Reading a nanobody interface on the TpzA carrier domain

The target is the carrier domain of the nonribosomal peptide synthetase TpzA from Aspergillus terreus: SEVEHLIHAIVCEILAIRSDQVSMRDDFFHLGGNSMSAIKLAAAAKRRSLKLVVADIFKHSVLADMATVALKTS

The starting binder is a 120-residue nanobody: EVQLVESGGGLVQPGGSLRLSCTTSTSSFSFIYHGWYRQAPGKQRELVASIFGNGRTLYADSMKGRFTISRDNARNTVFLEMNNLTTEDTAVYYCNAWELAGEYFIAEYWGQGTQVTVSS

Backbone model:
Amino acid sequence: SEVEHLIHAIVCEILAIRSDQVSMRDDFFHLGGNSMSAIKLAAAAKRRSLKLVVADIFKHSVLADMATVALKTS
Amino acid sequence: EVQLVESGGGLVQPGGSLRLSCTTSTSSFSFIYHGWYRQAPGKQRELVASIFGNGRTLYADSMKGRFTISRDNARNTVFLEMNNLTTEDTAVYYCNAWELAGEYFIAEYWGQGTQVTVSS
């Protein structure tokens, strides 16, 4: 989906990982995410008009689940 | 005021074990993350282990399965069990915790650190 593509792109940029090394089934924190990058992810999503707050990222840290939450709340 | 207090550090011989404790002054239910970091003399602070509010754990690759993080919510305490210690594990160990401070903010807290020295 468009939301999945957007979250995937933001995660790759923030964590400095190649797009072919990140799956939507991956966990943001397993990929190397931390508190700072979680804040950056939420802020980047907000700039793209996706409502994805910090609590959502911690609760739904698998990227596909995160995209589902962002779509439902947007 | 949130305070994190580390304990359990000390002097240990190579191959020995220690358990570090981090107790918070408030209920640990409010924290979404705890982490243990360490900083050896002349080195940058590095992550050792993390435990999230849902109980998931992450470990730095360099820990080689020797360290275990756990949480006792009833005692507002997070533990780091360290086994088979070597001189390379000598460092000040810091407790770190994150608390939600709004939809786009996290409050981060650090303890004062506890010294672990591995020496024969």

The site is largely helical. Target F29, I39, V54, A55 and F58 offer hydrophobic surface, while target D27, H30, S35, K46, K51 and K59 add polar or charged groups. All three of the nanobody's binding loops, CDR1 to CDR3, reach target F58.

None of these binders has been made or assayed, so every structure and outcome here is a prediction. Numbering is sequential along each chain and follows no antibody scheme. Every edit is to the binder, and each variant is built from and compared with the incumbent, the best design so far.

1. What does Y33→D + F52→Y do to the starting design? Prediction: The pair is expected to hurt and is dropped. Binder F52 in CDR2 lies against target F29 and F58, while binder Y33 in CDR1 only grazes the latter. The variant cannot be placed reliably. A charge and a hydroxyl may suit this aromatic patch poorly, but their effects cannot be separated.

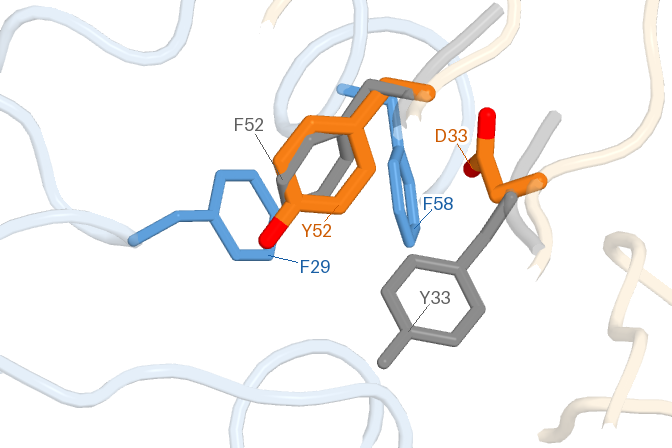
Y33→D + F52→Y overlaid on the earlier pose near target F29 and F58, with old side chains gray, new ones orange and target residues blue. The close-ups each come from a single predicted structure, whose polar contacts are dashed; a bond that most other predictions lack is treated as absent in the text.

2. How does F29→S + L100→I fare? Prediction: It is expected to help and becomes the incumbent. In CDR3, I100 covers target V54 and A55 as leucine did, and binder E103 gains a salt bridge to target K51. Binder position 29 in CDR1 has no lasting contact either way. Isoleucine's different branching may adjust CDR3, though either edit could be responsible.

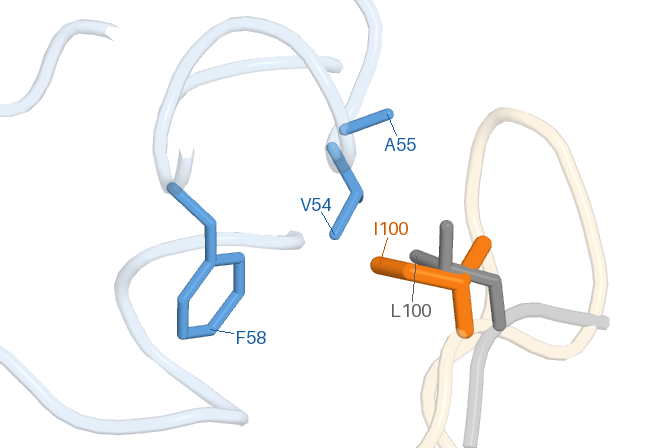
L100→I beside target V54, A55 and F58.

3. What follows from W98→N in CDR3? Prediction: This edit is expected to help and is kept. Tryptophan spans target F29, N34, S35 and F58, whereas asparagine touches only the last. However, binder I32, Y33 and L58 gain contacts with target K59, F58 and D27, respectively. Removing bulk plausibly lets the other loops settle closer.

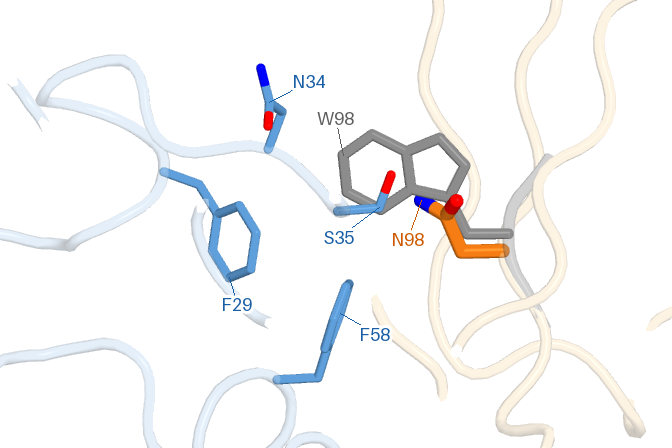
W98→N with target F29, N34, S35 and F58.

4. Does Y59→K in CDR2 matter? Prediction: Little change is expected, and the incumbent stays. Both side chains merely brush target H30, which suggests a peripheral position. Elsewhere, binder Y104 picks up target V53 and binder N98 leaves target F58.

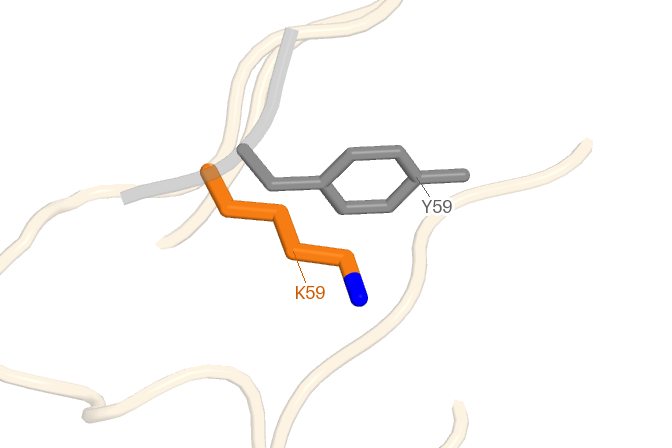
Y59→K, with no target residue near enough to draw.

5. What about I32→S + E103→P + E108→K? Prediction: These edits are expected to hurt badly and are discarded. In the incumbent, I32 in CDR1 rests on target F58 and K59, and E108 in CDR3 hydrogen-bonds to target S35. Binder E103, besides its salt bridge, makes a backbone hydrogen bond with target V54. Proline lacks both the charge and a backbone NH, but with no dependable pose, any of the edits could be to blame.

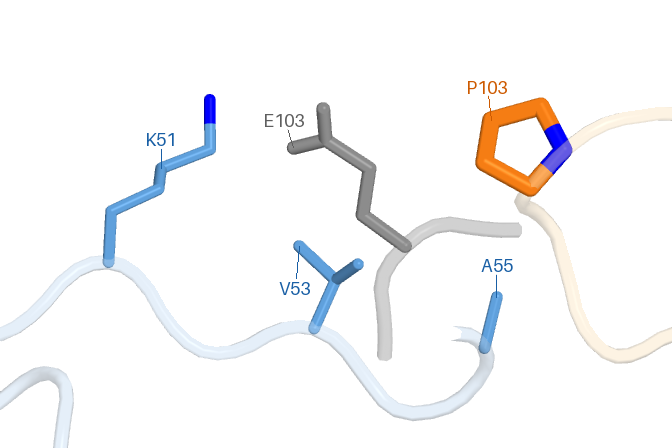
E103→P overlaid on the earlier pose near target K51, V53 and A55.

6. How does CDR3 respond to N98→D + I106→V? Prediction: The effect is expected to be neutral, and neither edit is adopted. Aspartate keeps asparagine's contact with target F58. Valine, one carbon smaller than isoleucine, no longer reaches that ring but still covers target S35, I39 and V54.

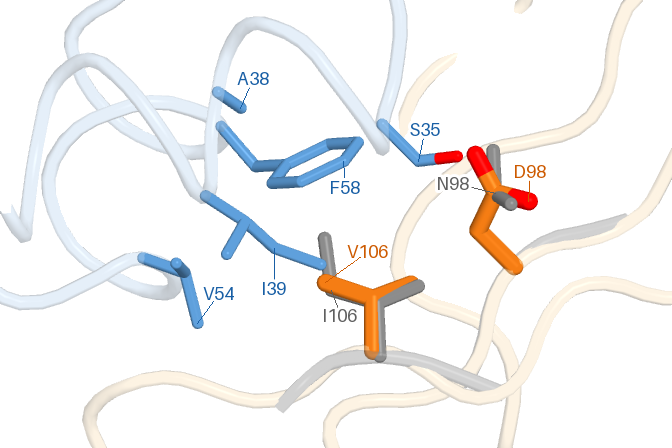
N98→D + I106→V among target S35, I39, V54 and F58.

7. What comes of I32→A + E99→R + F105→G? Prediction: Binding is expected to stay about level, so the incumbent remains. Alanine holds target F58 but loses target K59, while binder I100 gains target F58, perhaps compensating. In CDR3, position 99 makes no steady contact and position 105 only skims target V54, before and after.

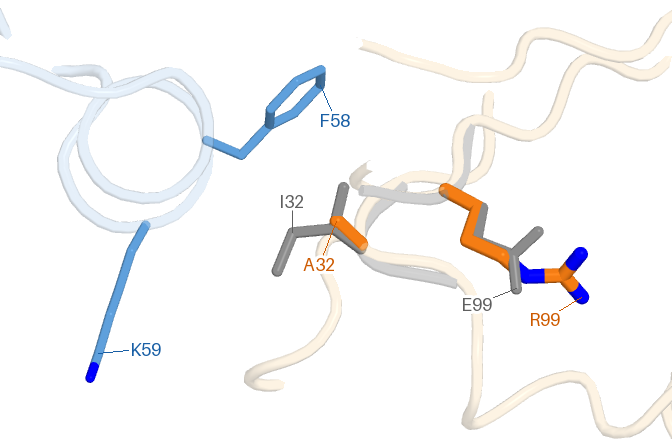
I32→A + E99→R with target F58 and K59.

8. And I32→Y alone? Prediction: It is expected to hurt severely and is not kept. Tyrosine still meets target F58 and K59, but the nanobody shifts. Although binder F105 gains target F58, binder I100 loses target V54, and binder E103 loses target K51 and V53. Since alanine is tolerated in variant 7, the ring is probably too large here.

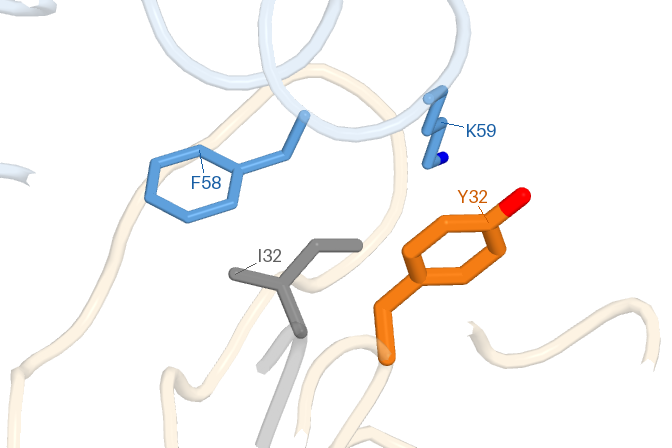
I32→Y beside target F58 and K59.

9. Where does R56→P + G102→K + F105→Y lead? Prediction: The set is expected to hurt greatly, and the incumbent stands. Binder R56 in CDR2 forms a salt bridge with target D27 and a hydrogen bond with target S61, while the two CDR3 positions scarcely reach target V54. No convincing pose emerges. Proline's side chain can make neither of arginine's bonds, so it is a likely but unproven cause.

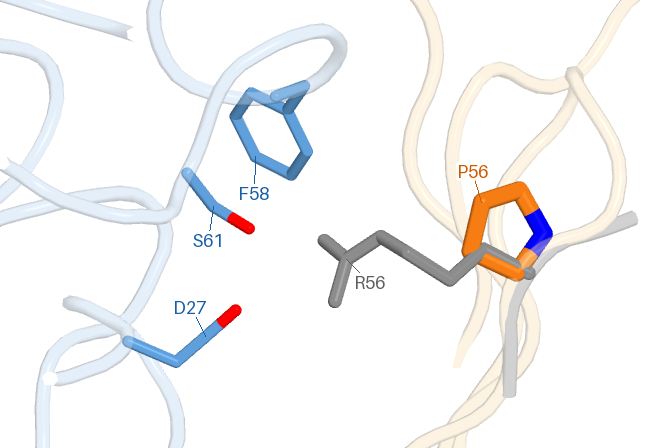
R56→P overlaid on the earlier pose near target D27, F58 and S61.

10. What is the effect of L58→Y + Y104→S? Prediction: Expected to hurt sharply, the pair is set aside. Binder L58 in CDR2 sits against target D27 and H30, and binder Y104 in CDR3 against target A42 and K46. The variant's placement is uncertain. It may crowd the first patch, leave the second uncovered, or both.

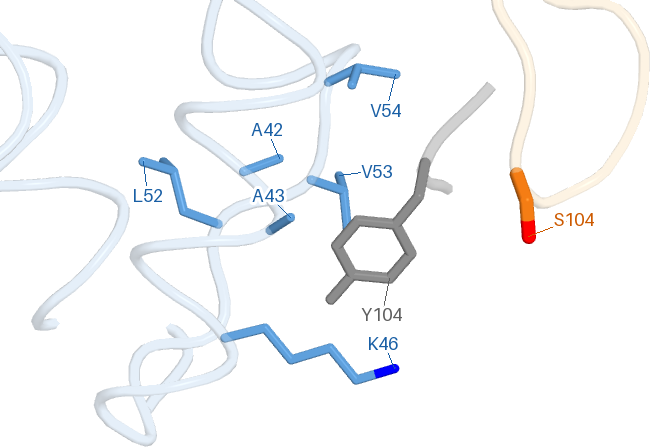
Y104→S overlaid on the earlier pose near target A42 and K46.

11. How does I32→F + G102→L + Y104→G compare? Prediction: It is expected to hurt heavily and goes no further. Glycine removes the ring lying on target A42 and K46, while phenylalanine may crowd target F58 and K59 as tyrosine seems to. Leucine adds bulk near target V54. Without a trustworthy pose, these explanations remain tentative.

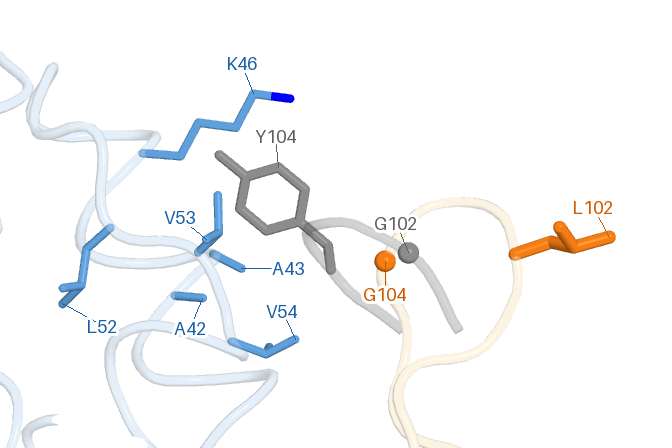
G102→L + Y104→G overlaid on the earlier pose near target A42, K46 and V54.

12. What happens with R56→F + L58→K + G102→R? Prediction: This combination is expected to hurt a great deal and is rejected. Phenylalanine cannot replace arginine's polar bonds to target D27 and S61, and the other edits put positive charges near target H30 and V54. There is no reliable pose to show which matters most.

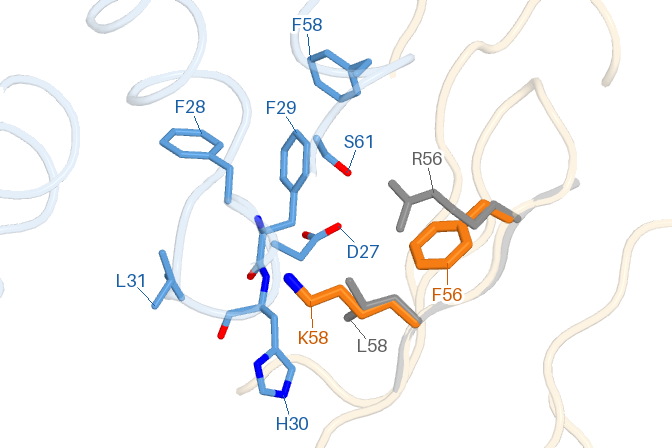
R56→F + L58→K overlaid on the earlier pose near target D27, H30 and S61.

13. What does S28→L + N54→D + I106→V bring? Prediction: Together the edits are expected to help, and all carry forward. Binder R56 trades its salt bridge with target D27 for hydrogen bonds to the backbone of target F58 and K59. Valine gives up target F58, as in variant 6, and position 28 in CDR1 still has no stable contact. D54 in CDR2 only grazes target K59, as asparagine did, although their opposite charges may attract.

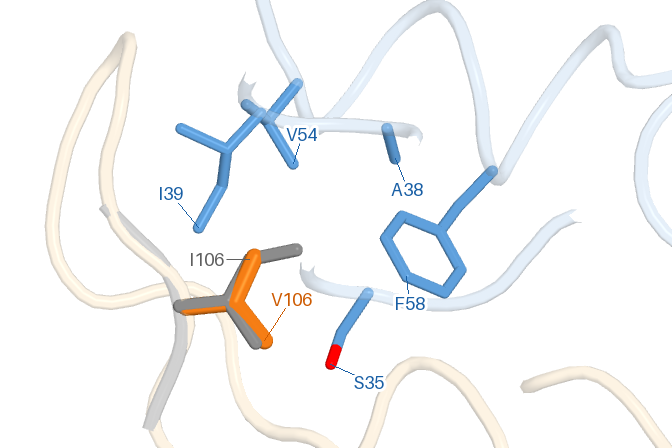
I106→V among target S35, I39, V54 and F58.

14. How about Y33→R + H34→V + A101→V? Prediction: The variant is expected to help and takes over as incumbent. Arginine keeps tyrosine's contact with target F58 but not target F29, and binder V106 now reaches target F58. Binder positions 34 in CDR1 and 101 in CDR3 have no steady contact before or after. The contacts alone do not clearly explain the gain.

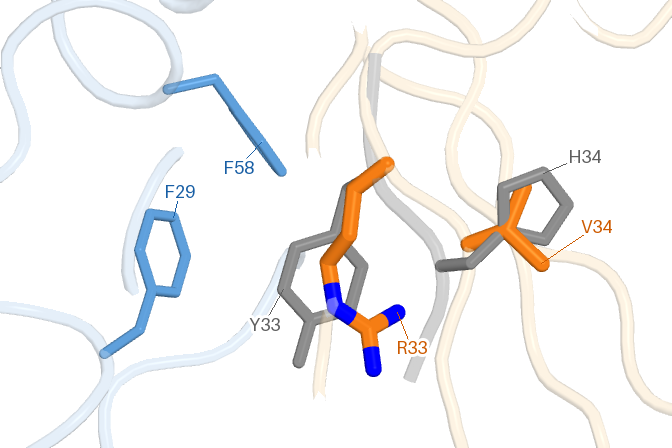
Y33→R + H34→V with target F29 and F58.

15. Does N98→M + Y104→F make a difference? Prediction: It is expected to hurt substantially and is dropped. Phenylalanine still covers target A42 and K46, and methionine touches target S35 as well as F58. Binder R33 and I100 gain contacts, but binder F52 loses target F58 and binder E103 loses its bridge to target K51. Renewed bulk at 98 or the missing hydroxyl at 104 could be the cause.

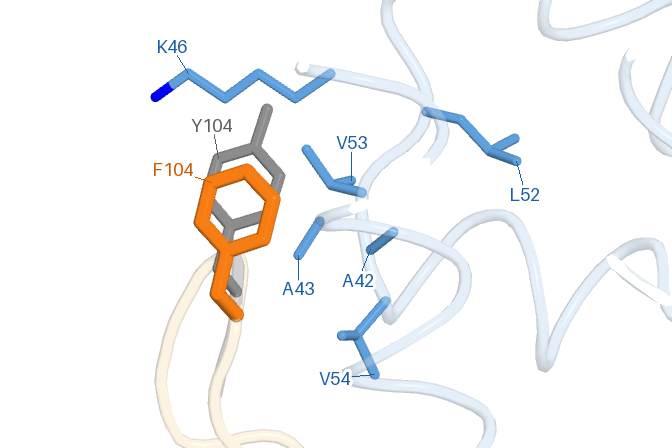
Y104→F beside target A42 and K46.

16. What does L58→E do in CDR2? Prediction: The edit is expected to hurt markedly, so leucine stays. Leucine rests on target D27, F29 and H30. Glutamate instead brings a negative charge close to target D27, and binder framework residue D61 loses its hydrogen bond to target H30. Repulsion is the likely explanation.

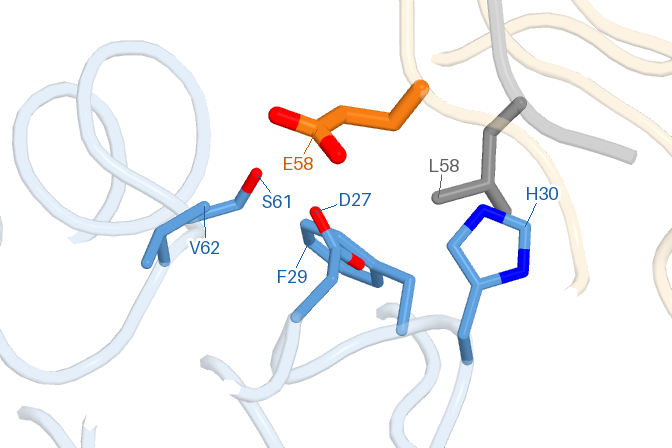
L58→E near target D27, F29 and H30.

17. What results from Y59→W + Y104→F + E108→W? Prediction: These edits are expected to hurt considerably, and the incumbent holds. Large rings replace binder Y59, at the fringe of target H30, and binder E108, which hydrogen-bonds to target S35. Binder position 104 again loses its hydroxyl near target A42 and K46. The pose is unresolved, and no single edit can be blamed.

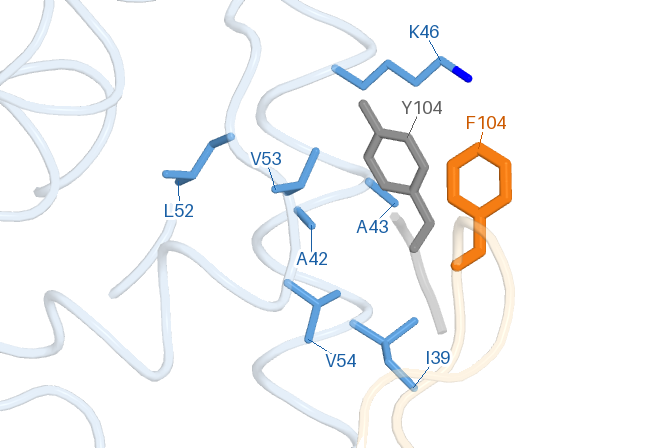
Y104→F overlaid on the earlier pose near target I39, A42 and K46.

The best design is variant 14, which carries S28→L + F29→S + Y33→R + H34→V + N54→D + W98→N + L100→I + A101→V + I106→V. Its interface is modelled with confidence, and it is predicted to be far better than the start.

Its sequence is: EVQLVESGGGLVQPGGSLRLSCTTSTSLSSFIRVGWYRQAPGKQRELVASIFGDGRTLYADSMKGRFTISRDNARNTVFLEMNNLTTEDTAVYYCNANEIVGEYFVAEYWGQGTQVTVSS

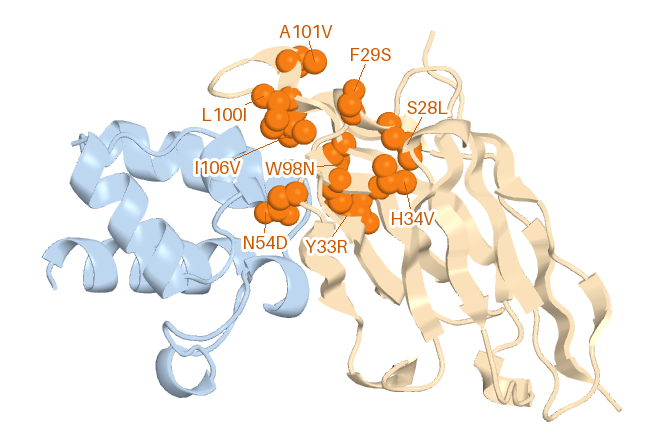
The final complex, with the target pale blue, the binder pale orange and side chains that differ from the start as orange spheres.

The predictions favor a binder that surrounds target F58 without crowding it, using binder I32, R33, F52, N98 and V106. Single edits give the clearest lessons: isoleucine is preferred to tyrosine at 32, and asparagine to tryptophan at 98. In CDR3, the favored design places aliphatic I100 and V106 over target V54 and its neighbors, and Y104 on target A42 and K46.

Around that core, the predictions favor keeping the polar links: binder R56 to the target's backbone and S61, binder E103 to target K51 and the V54 backbone, and binder E108 to target S35. They argue against a ring at binder position 32 and an acid at binder position 58, where leucine fits. Replacing binder R56, E103, Y104 or E108 also looks risky, although each is changed only alongside other edits.